# A minibinder against the strand edge and helix of a GGDEF domain

An arginine stood out at one end of the binding site, its long, charged side chain projecting from a helix face otherwise rich in alanine. It belonged to the target, a GGDEF domain-containing protein from Pseudomonadota, whose partner here was a 66-residue minibinder. All structures and binding outcomes below were computed, with no affinity measurements behind them.

Target: MTSELRQLAGTDELTGLLNRRALDELVQQRHADGGNSAVVILLDVDRFQAIHDGHGHDAGDEVLVQVAQLLQRHLRRSDSIARYGGEEFLELLADGDLAGGRRLAESLRVALQRLDIALVGGKVLRVTASFGVAEGGTDALGWRTLLRAADAAMYQAK

Starting binder: MLKFKAEELQPGVILITITDDDDPDKEIRVILVYDPEEYPDSQEDQPQEKKKNILNAVIEAEEEDQ

This is the structural model for those sequences.
Amino acid sequence: MTSELRQLAGTDELTGLLNRRALDELVQQRHADGGNSAVVILLDVDRFQAIHDGHGHDAGDEVLVQVAQLLQRHLRRSDSIARYGGEEFLELLADGDLAGGRRLAESLRVALQRLDIALVGGKVLRVTASFGVAEGGTDALGWRTLLRAADAAMYQAK
Amino acid sequence: MLKFKAEELQPGVILITITDDDDPDKEIRVILVYDPEEYPDSQEDQPQEKKKNILNAVIEAEEEDQ
């Protein structure tokens, strides 16, 4: 098995970002190394089903690719980014606090609103996203609780 | 025992705090940042009660994971 194939097992094929499993492993490693807390930014693309329904599957994929590229352009130093679900992204901050995470999330929200997403055929879309900035423990229970709380809150806000 | 609270910091920004009375070092804080105009279809459900409904959803999610 080549190292390239093992890297692909930890990455999302569409976006090239980490997948959910790889990001969870990074949090586990932080805990094992003595890092007891984490700050994360969760991002969920607003009304993503409507993009699929209105512009097709390829348009949805292009939106995800463009969002991933925007997140990578805003990546700080050793932050990690994953596609954590179908339309959901998670950024693990290497060195941050809740207030700093909030400021970054607000900056990303504004940057995304201004992003023109060019589709095949010349159409241009603009999309928005909802953000959850969470701070909690890196132990298995703390991490699960943090993700569950953020997911429930973001889902209900829609 | 887990305790939950929610505070609206400004329109479209809600802070949720989860604390454990038995372990005060275990605190989870979540800040939601969303555009309140993007979801007008939900006005009937929670025009003035969105914070409360969000808090209840978080509580239910934690209680279901037993």

That arginine was R148. The binder's helix lay along the target helix carrying it, while the binder's third strand made backbone hydrogen bonds with target F131, V133 and E135. Each candidate was made from, and compared with, the best design so far, called the reference.

## The paired strand and the following loop

The first candidate carried R29S. In the third strand, R29 had touched target L98 and formed both a backbone hydrogen bond and a salt bridge with target E135. The replacement was predicted to be tolerated, without gain, and was not kept. Serine preserved everything but the salt bridge, suggesting that this charge pair contributed little.

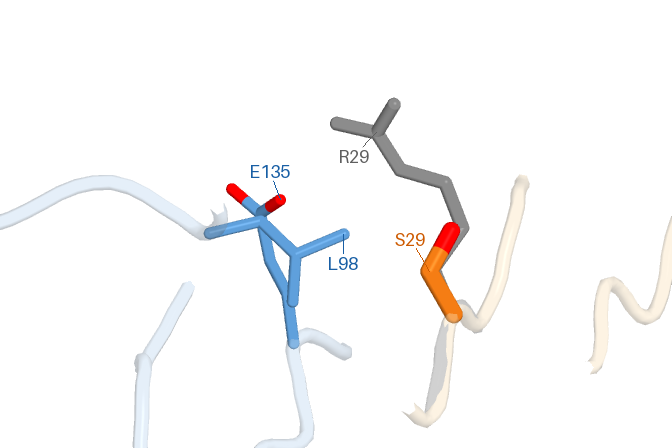
R29S is shown beside target L98 and E135, with the old side chain gray, the new one orange and target residues blue. The close-ups each come from a single predicted structure, whose polar contacts are dashed; the text goes by what most predictions agree on, which may be fewer bonds.

Y39W changed a loop tyrosine that had rested against target D46, R47 and K158 and hydrogen-bonded to D46. The modelled interface deteriorated severely. The binder could no longer be placed reliably, so a poor fit of the larger indole ring remained only a guess.

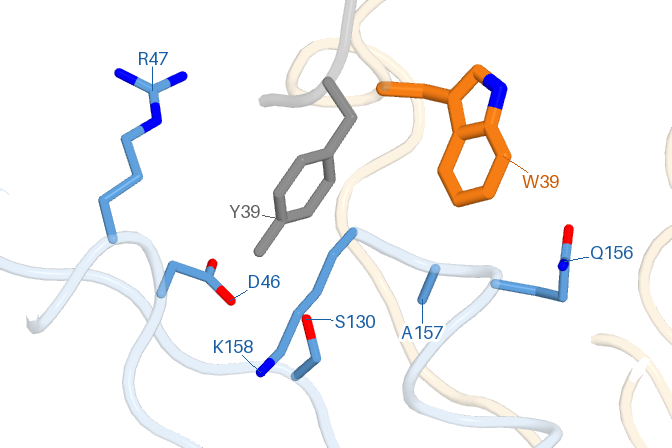
Y39W is shown with target D46, R47 and K158.

Y39K put lysine in place of the same tyrosine. This candidate was expected to be a weaker binder. Lysine only grazed target A157, and binder E38 lost its backbone hydrogen bond to target R47. Tyrosine probably fitted between these target loops better than either a flexible chain or a bulkier ring.

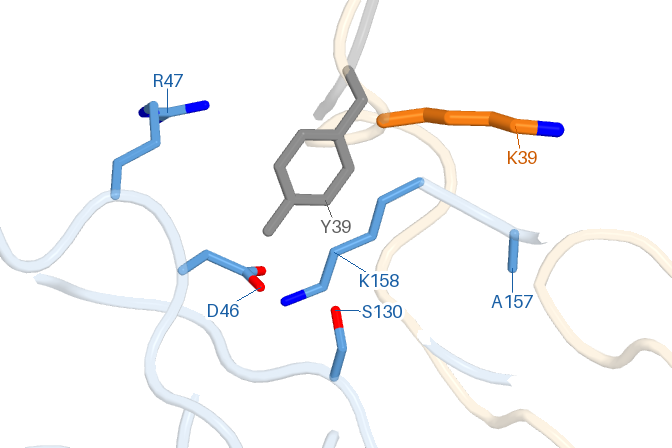
Y39K is shown with target D46, R47, A157 and K158.

## Along the target helix

In the binder's helix, I54M replaced an isoleucine that had covered target A153, Q156 and A157. Predicted binding was about unchanged, and the starting design remained the reference. The binder shifted, however, leaving methionine in faint contact with target E88 and bringing binder I16 and V30 onto target A153. Such gains may have offset contacts lost at target T145, E135 and A149.

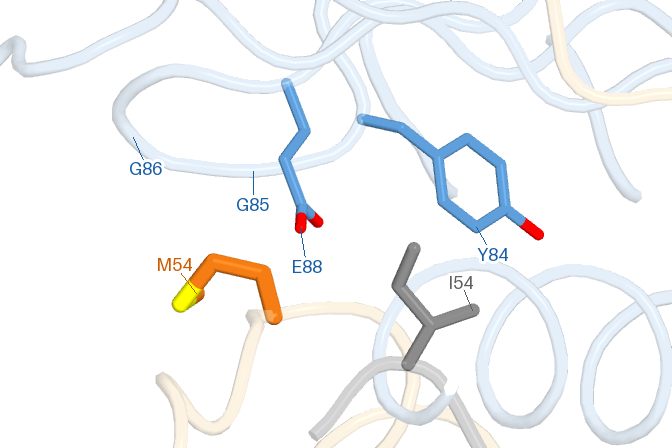
I54M is shown near target Y84 and E88, with the old binder laid onto the new pose.

K26F altered a loop lysine that had scarcely reached target D139. The modelled interface improved, and this candidate became the reference. Phenylalanine settled against target T145, probably burying the threonine's methyl group where lysine had offered little.

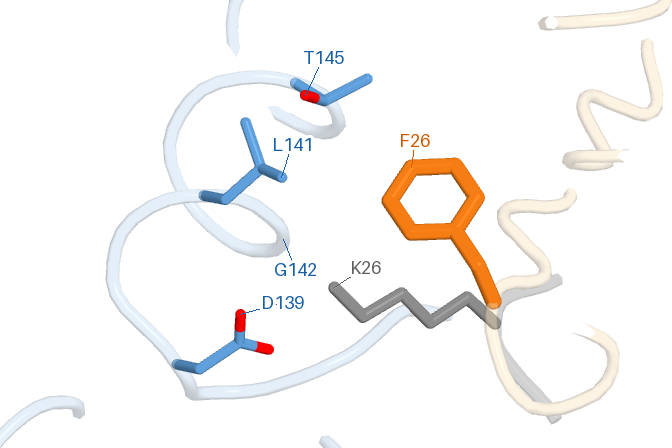
K26F is shown with target D139, L141, G142 and T145.

Next came E62L, at a helix glutamate that had formed a salt bridge with target R148. It was predicted to be advantageous and joined F26 in the reference. Leucine lay against target T145, R148 and A149, although binder E38 and Y39 lost polar bonds to target R47 and D46. Nonpolar packing, which an arginine's carbon chain can also support, plausibly outweighed those losses.

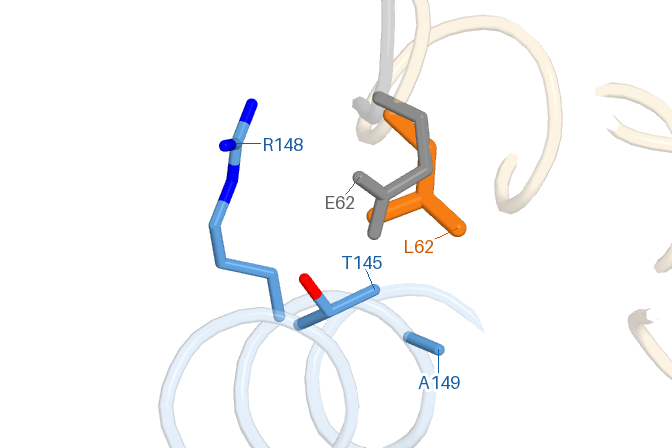
E62L is shown with target T145, R148 and A149.

D65S changed an aspartate near the binder's helix end that by then had no persistent target contact. The prediction was essentially level, so the reference stood. Serine touched and hydrogen-bonded to target R148, but such a peripheral bond may have been worth little alone.

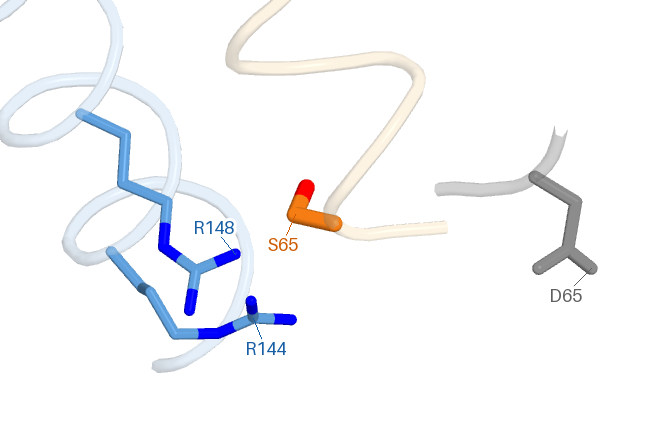
D65S is shown with target R144 and R148, with the old binder laid onto the new pose.

## The sheet face and the adjoining helix

L15I, in the second strand, replaced a leucine that had only brushed target L98. It was predicted to be neutral and was set aside. Isoleucine reached L98 no better, which likely explained the indifference.

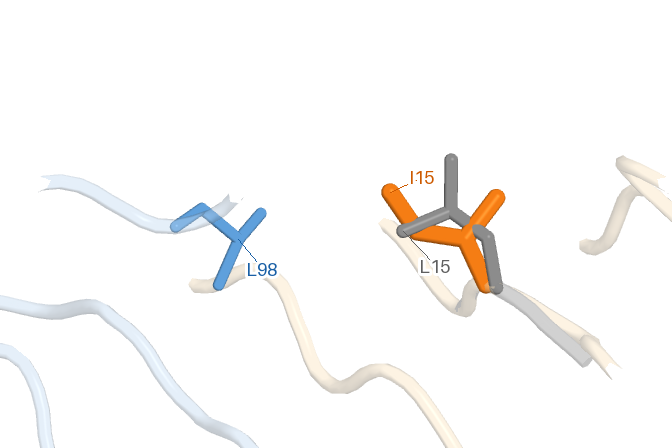
L15I is shown beside target L98.

V58L lengthened a helix residue that had sat against target A149 and A153. The modelled interface deteriorated. Leucine kept only A149, and renewed contacts between binder Y39 and target D46 did not compensate. The compact valine seemed better matched to the close approach of the helices.

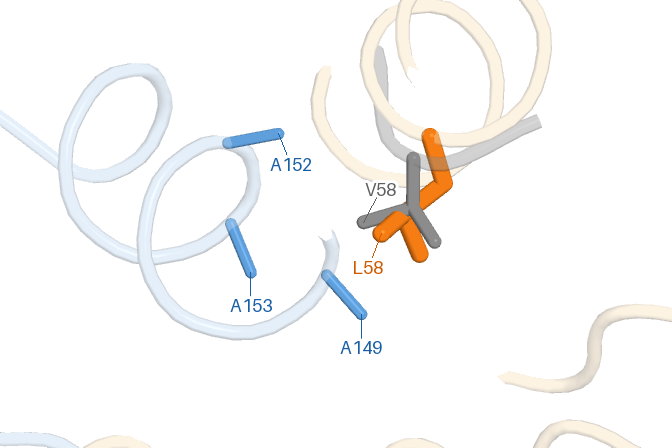
V58L is shown with target A149, A152 and A153.

I31L changed a third-strand residue that had contacted target L98 and R102 while its backbone paired with target V133. The candidate was expected to bind about as well as the reference, which stayed. Leucine retained those interactions and added packing against V133, so the exact branching apparently mattered little.

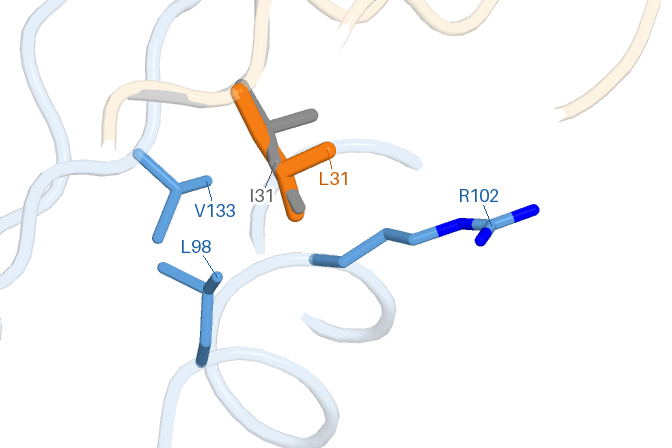
I31L is shown with target L98, R102 and V133.

I31E placed a charge at that same position beside target L98 and R102. It too was predicted to be tolerated and was not adopted. Glutamate kept the packing and backbone bond and formed a salt bridge with R102, while binder Q10 lost its hydrogen bond to that arginine. One polar partner may simply have displaced another.

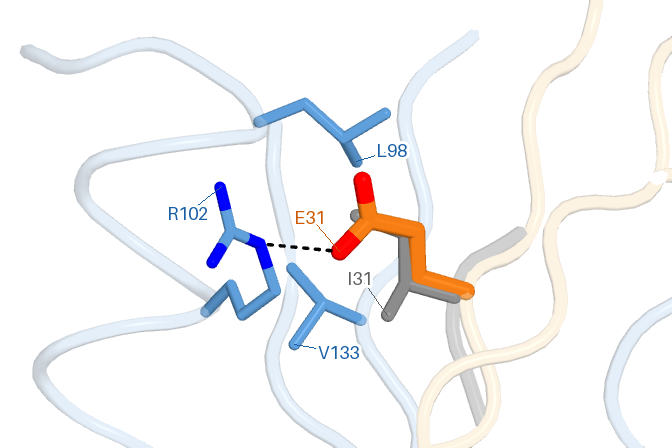
I31E is shown with target L98, R102 and V133.

V33I/L62E/D65S combined three replacements. V33 had paired with the backbone of target F131, L62 had covered target T145, R148 and A149, and D65 had lacked a steady partner. The candidate was expected to be a stronger binder and became the reference.

I33 kept the backbone pairing, the restored E62 formed its salt bridge with R148, and S65 hydrogen-bonded to the same arginine. Binder L32 and Y34 also gained contact with target A157, and binder E38 recovered its backbone bond to target R47. Glutamate and serine may have worked together around R148, but no single replacement could be credited.

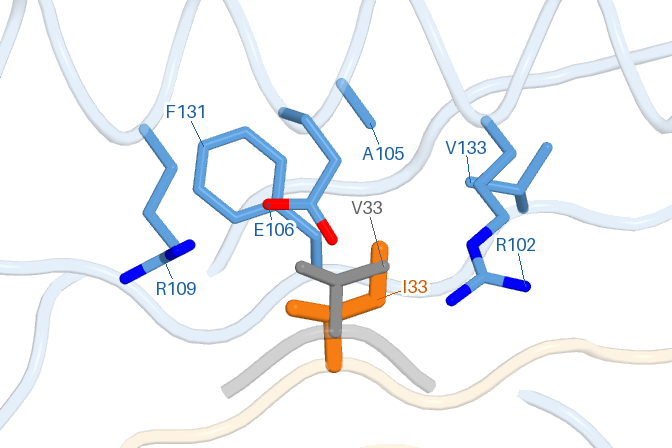
V33I is shown with target R102, A105, E106, R109 and F131.

## Around target A153 and Q156

I54M was tried again on this reference, where isoleucine still lay over target A153, Q156 and A157. This time it was predicted to be severely damaging. Methionine contacted target A152 and Q156, while binder K50 and Y39 lost hydrogen bonds to the target backbone. In both attempts methionine left the isoleucine's seat, and perhaps only the earlier design could rearrange enough to compensate.

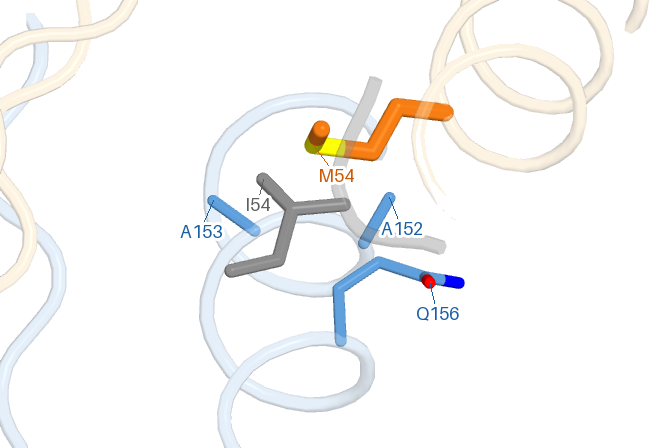
I54M is shown with target A152, A153 and Q156, with the old binder laid onto the new pose.

I31W/I54L/E62I changed the isoleucine beside target L98 and R102, the isoleucine over target A153, Q156 and A157, and the glutamate paired with target R148. The modelled interface deteriorated sharply. W31 and L54 kept their predecessors' partners, and I62 traded the salt bridge for packing, but binder Y34, E38 and Y39 each lost an interaction. The altered shapes may have displaced that loop, though the responsible replacement could not be identified.

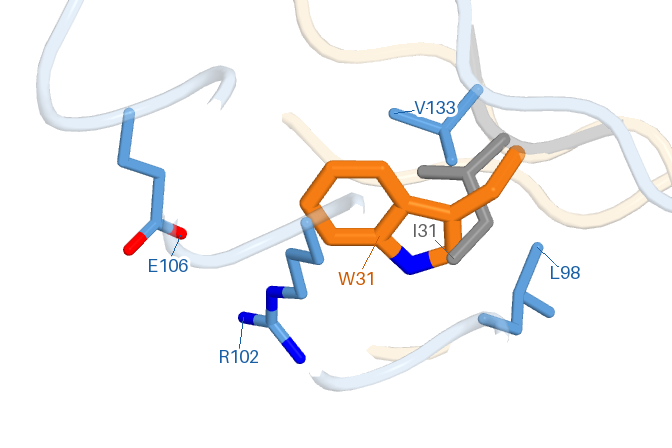
I31W is shown with target L98, R102, E106 and V133.

N53H replaced a helix asparagine that had leaned on target Q156. A much weaker binder was expected. Histidine still touched Q156, while binder Y39 lost contacts with target D46 and R47, and binder A61 left target R148. The local contacts did not explain so large an effect.

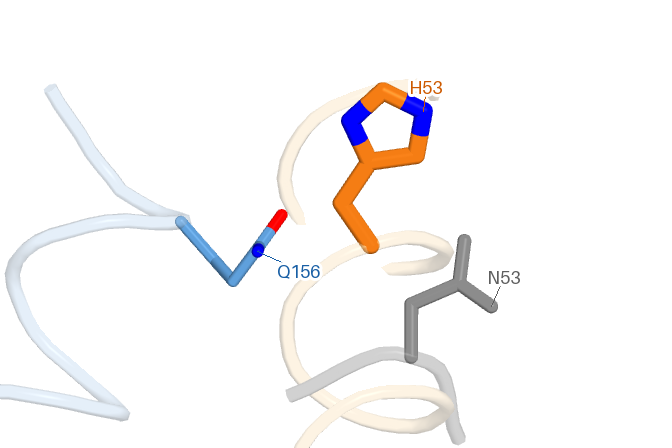
N53H is shown beside target Q156.

L32D changed the third-strand leucine that had nestled against target A153, M154 and A157. It was predicted to be highly damaging. Aspartate retained only A153 of these and hydrogen-bonded to target Q156, as surrounding contacts rearranged. The likely cost was forcing a charge onto a nonpolar patch.

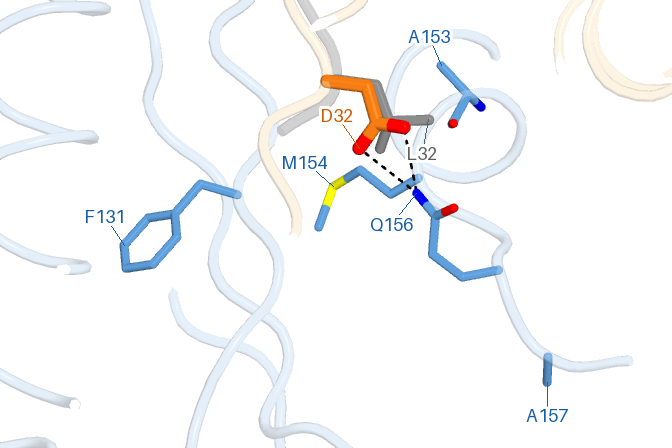
L32D is shown with target A153, M154, Q156 and A157.

## From target R148 to the loop edge

A61K lengthened a helix alanine that had lain against target R148. The modelled interface deteriorated greatly. Lysine found no lasting partner, and binder I28 and V30 lost contact with target L146 and A150. A long, positive side chain probably suited neither the space nor the neighbouring arginine.

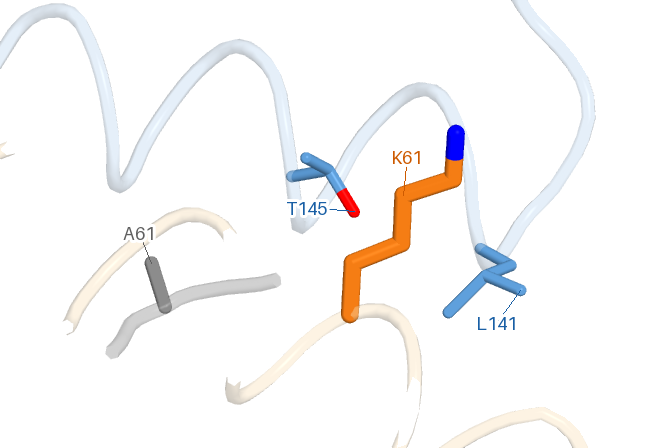
A61K is shown with target L141 and T145, with the old binder laid onto the new pose.

I18L/L32V/E38R spanned the sheet and loop. I18 had skimmed target T145 and A149, L32 had covered target A153, M154 and A157, and E38 had held target R47 through a salt bridge and a backbone bond. The combination was predicted to be tolerated but did not displace the reference.

L18 reached A149, V32 kept the leucine's partners, and R38 formed a salt bridge with target D46 while sitting near the like-charged R47. Binder Y39 lost its hold on both D46 and R47, so gains and losses may have cancelled.

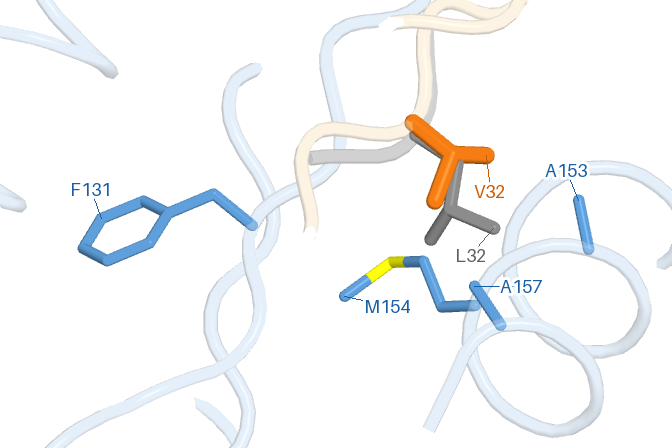
L32V is shown with target F131, A153, M154 and A157.

## The whole interface

The best design overall was K26F/V33I/D65S, with position 62 back at its original glutamate. Its interface was modelled with confidence, and it was expected to be a much stronger binder than the starting design.

Final binder: MLKFKAEELQPGVILITITDDDDPDFEIRVILIYDPEEYPDSQEDQPQEKKKNILNAVIEAEEESQ

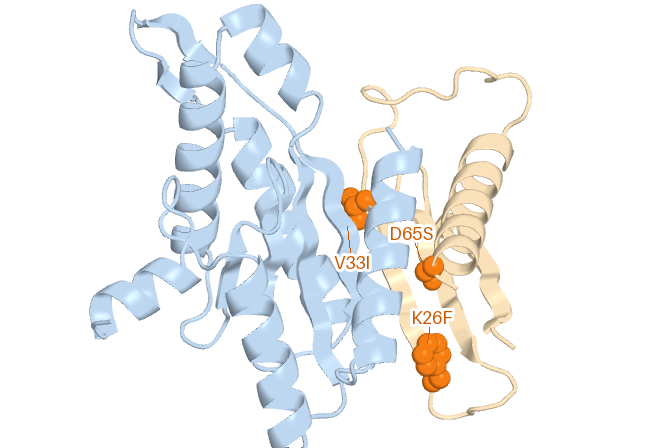
The final complex is shown with the target pale blue, the binder pale orange and side chains that differ from the start as orange spheres.

The predictions favored a binder strand paired with target F131, V133 and E135, beside closely fitting nonpolar residues on the alanine-rich helix. On the binder, that meant leucine at 32 (valine passed in one combination), isoleucine at 54, valine at 58 and alanine at 61, with asparagine kept at 53. At the edges, they favored phenylalanine at 26 against target T145 and tyrosine at 39 by target D46 and K158. Target R148 accepted either leucine at binder position 62 or, in the best design, glutamate there with serine at 65.

Binder positions 29 and 31 allowed some side-chain variety while their backbone pairing held. The predictions argued against aspartate at 32, lysine or tryptophan at 39, histidine at 53, methionine at 54, leucine at 58 and lysine at 61, and more generally against added bulk where the two helices met most closely.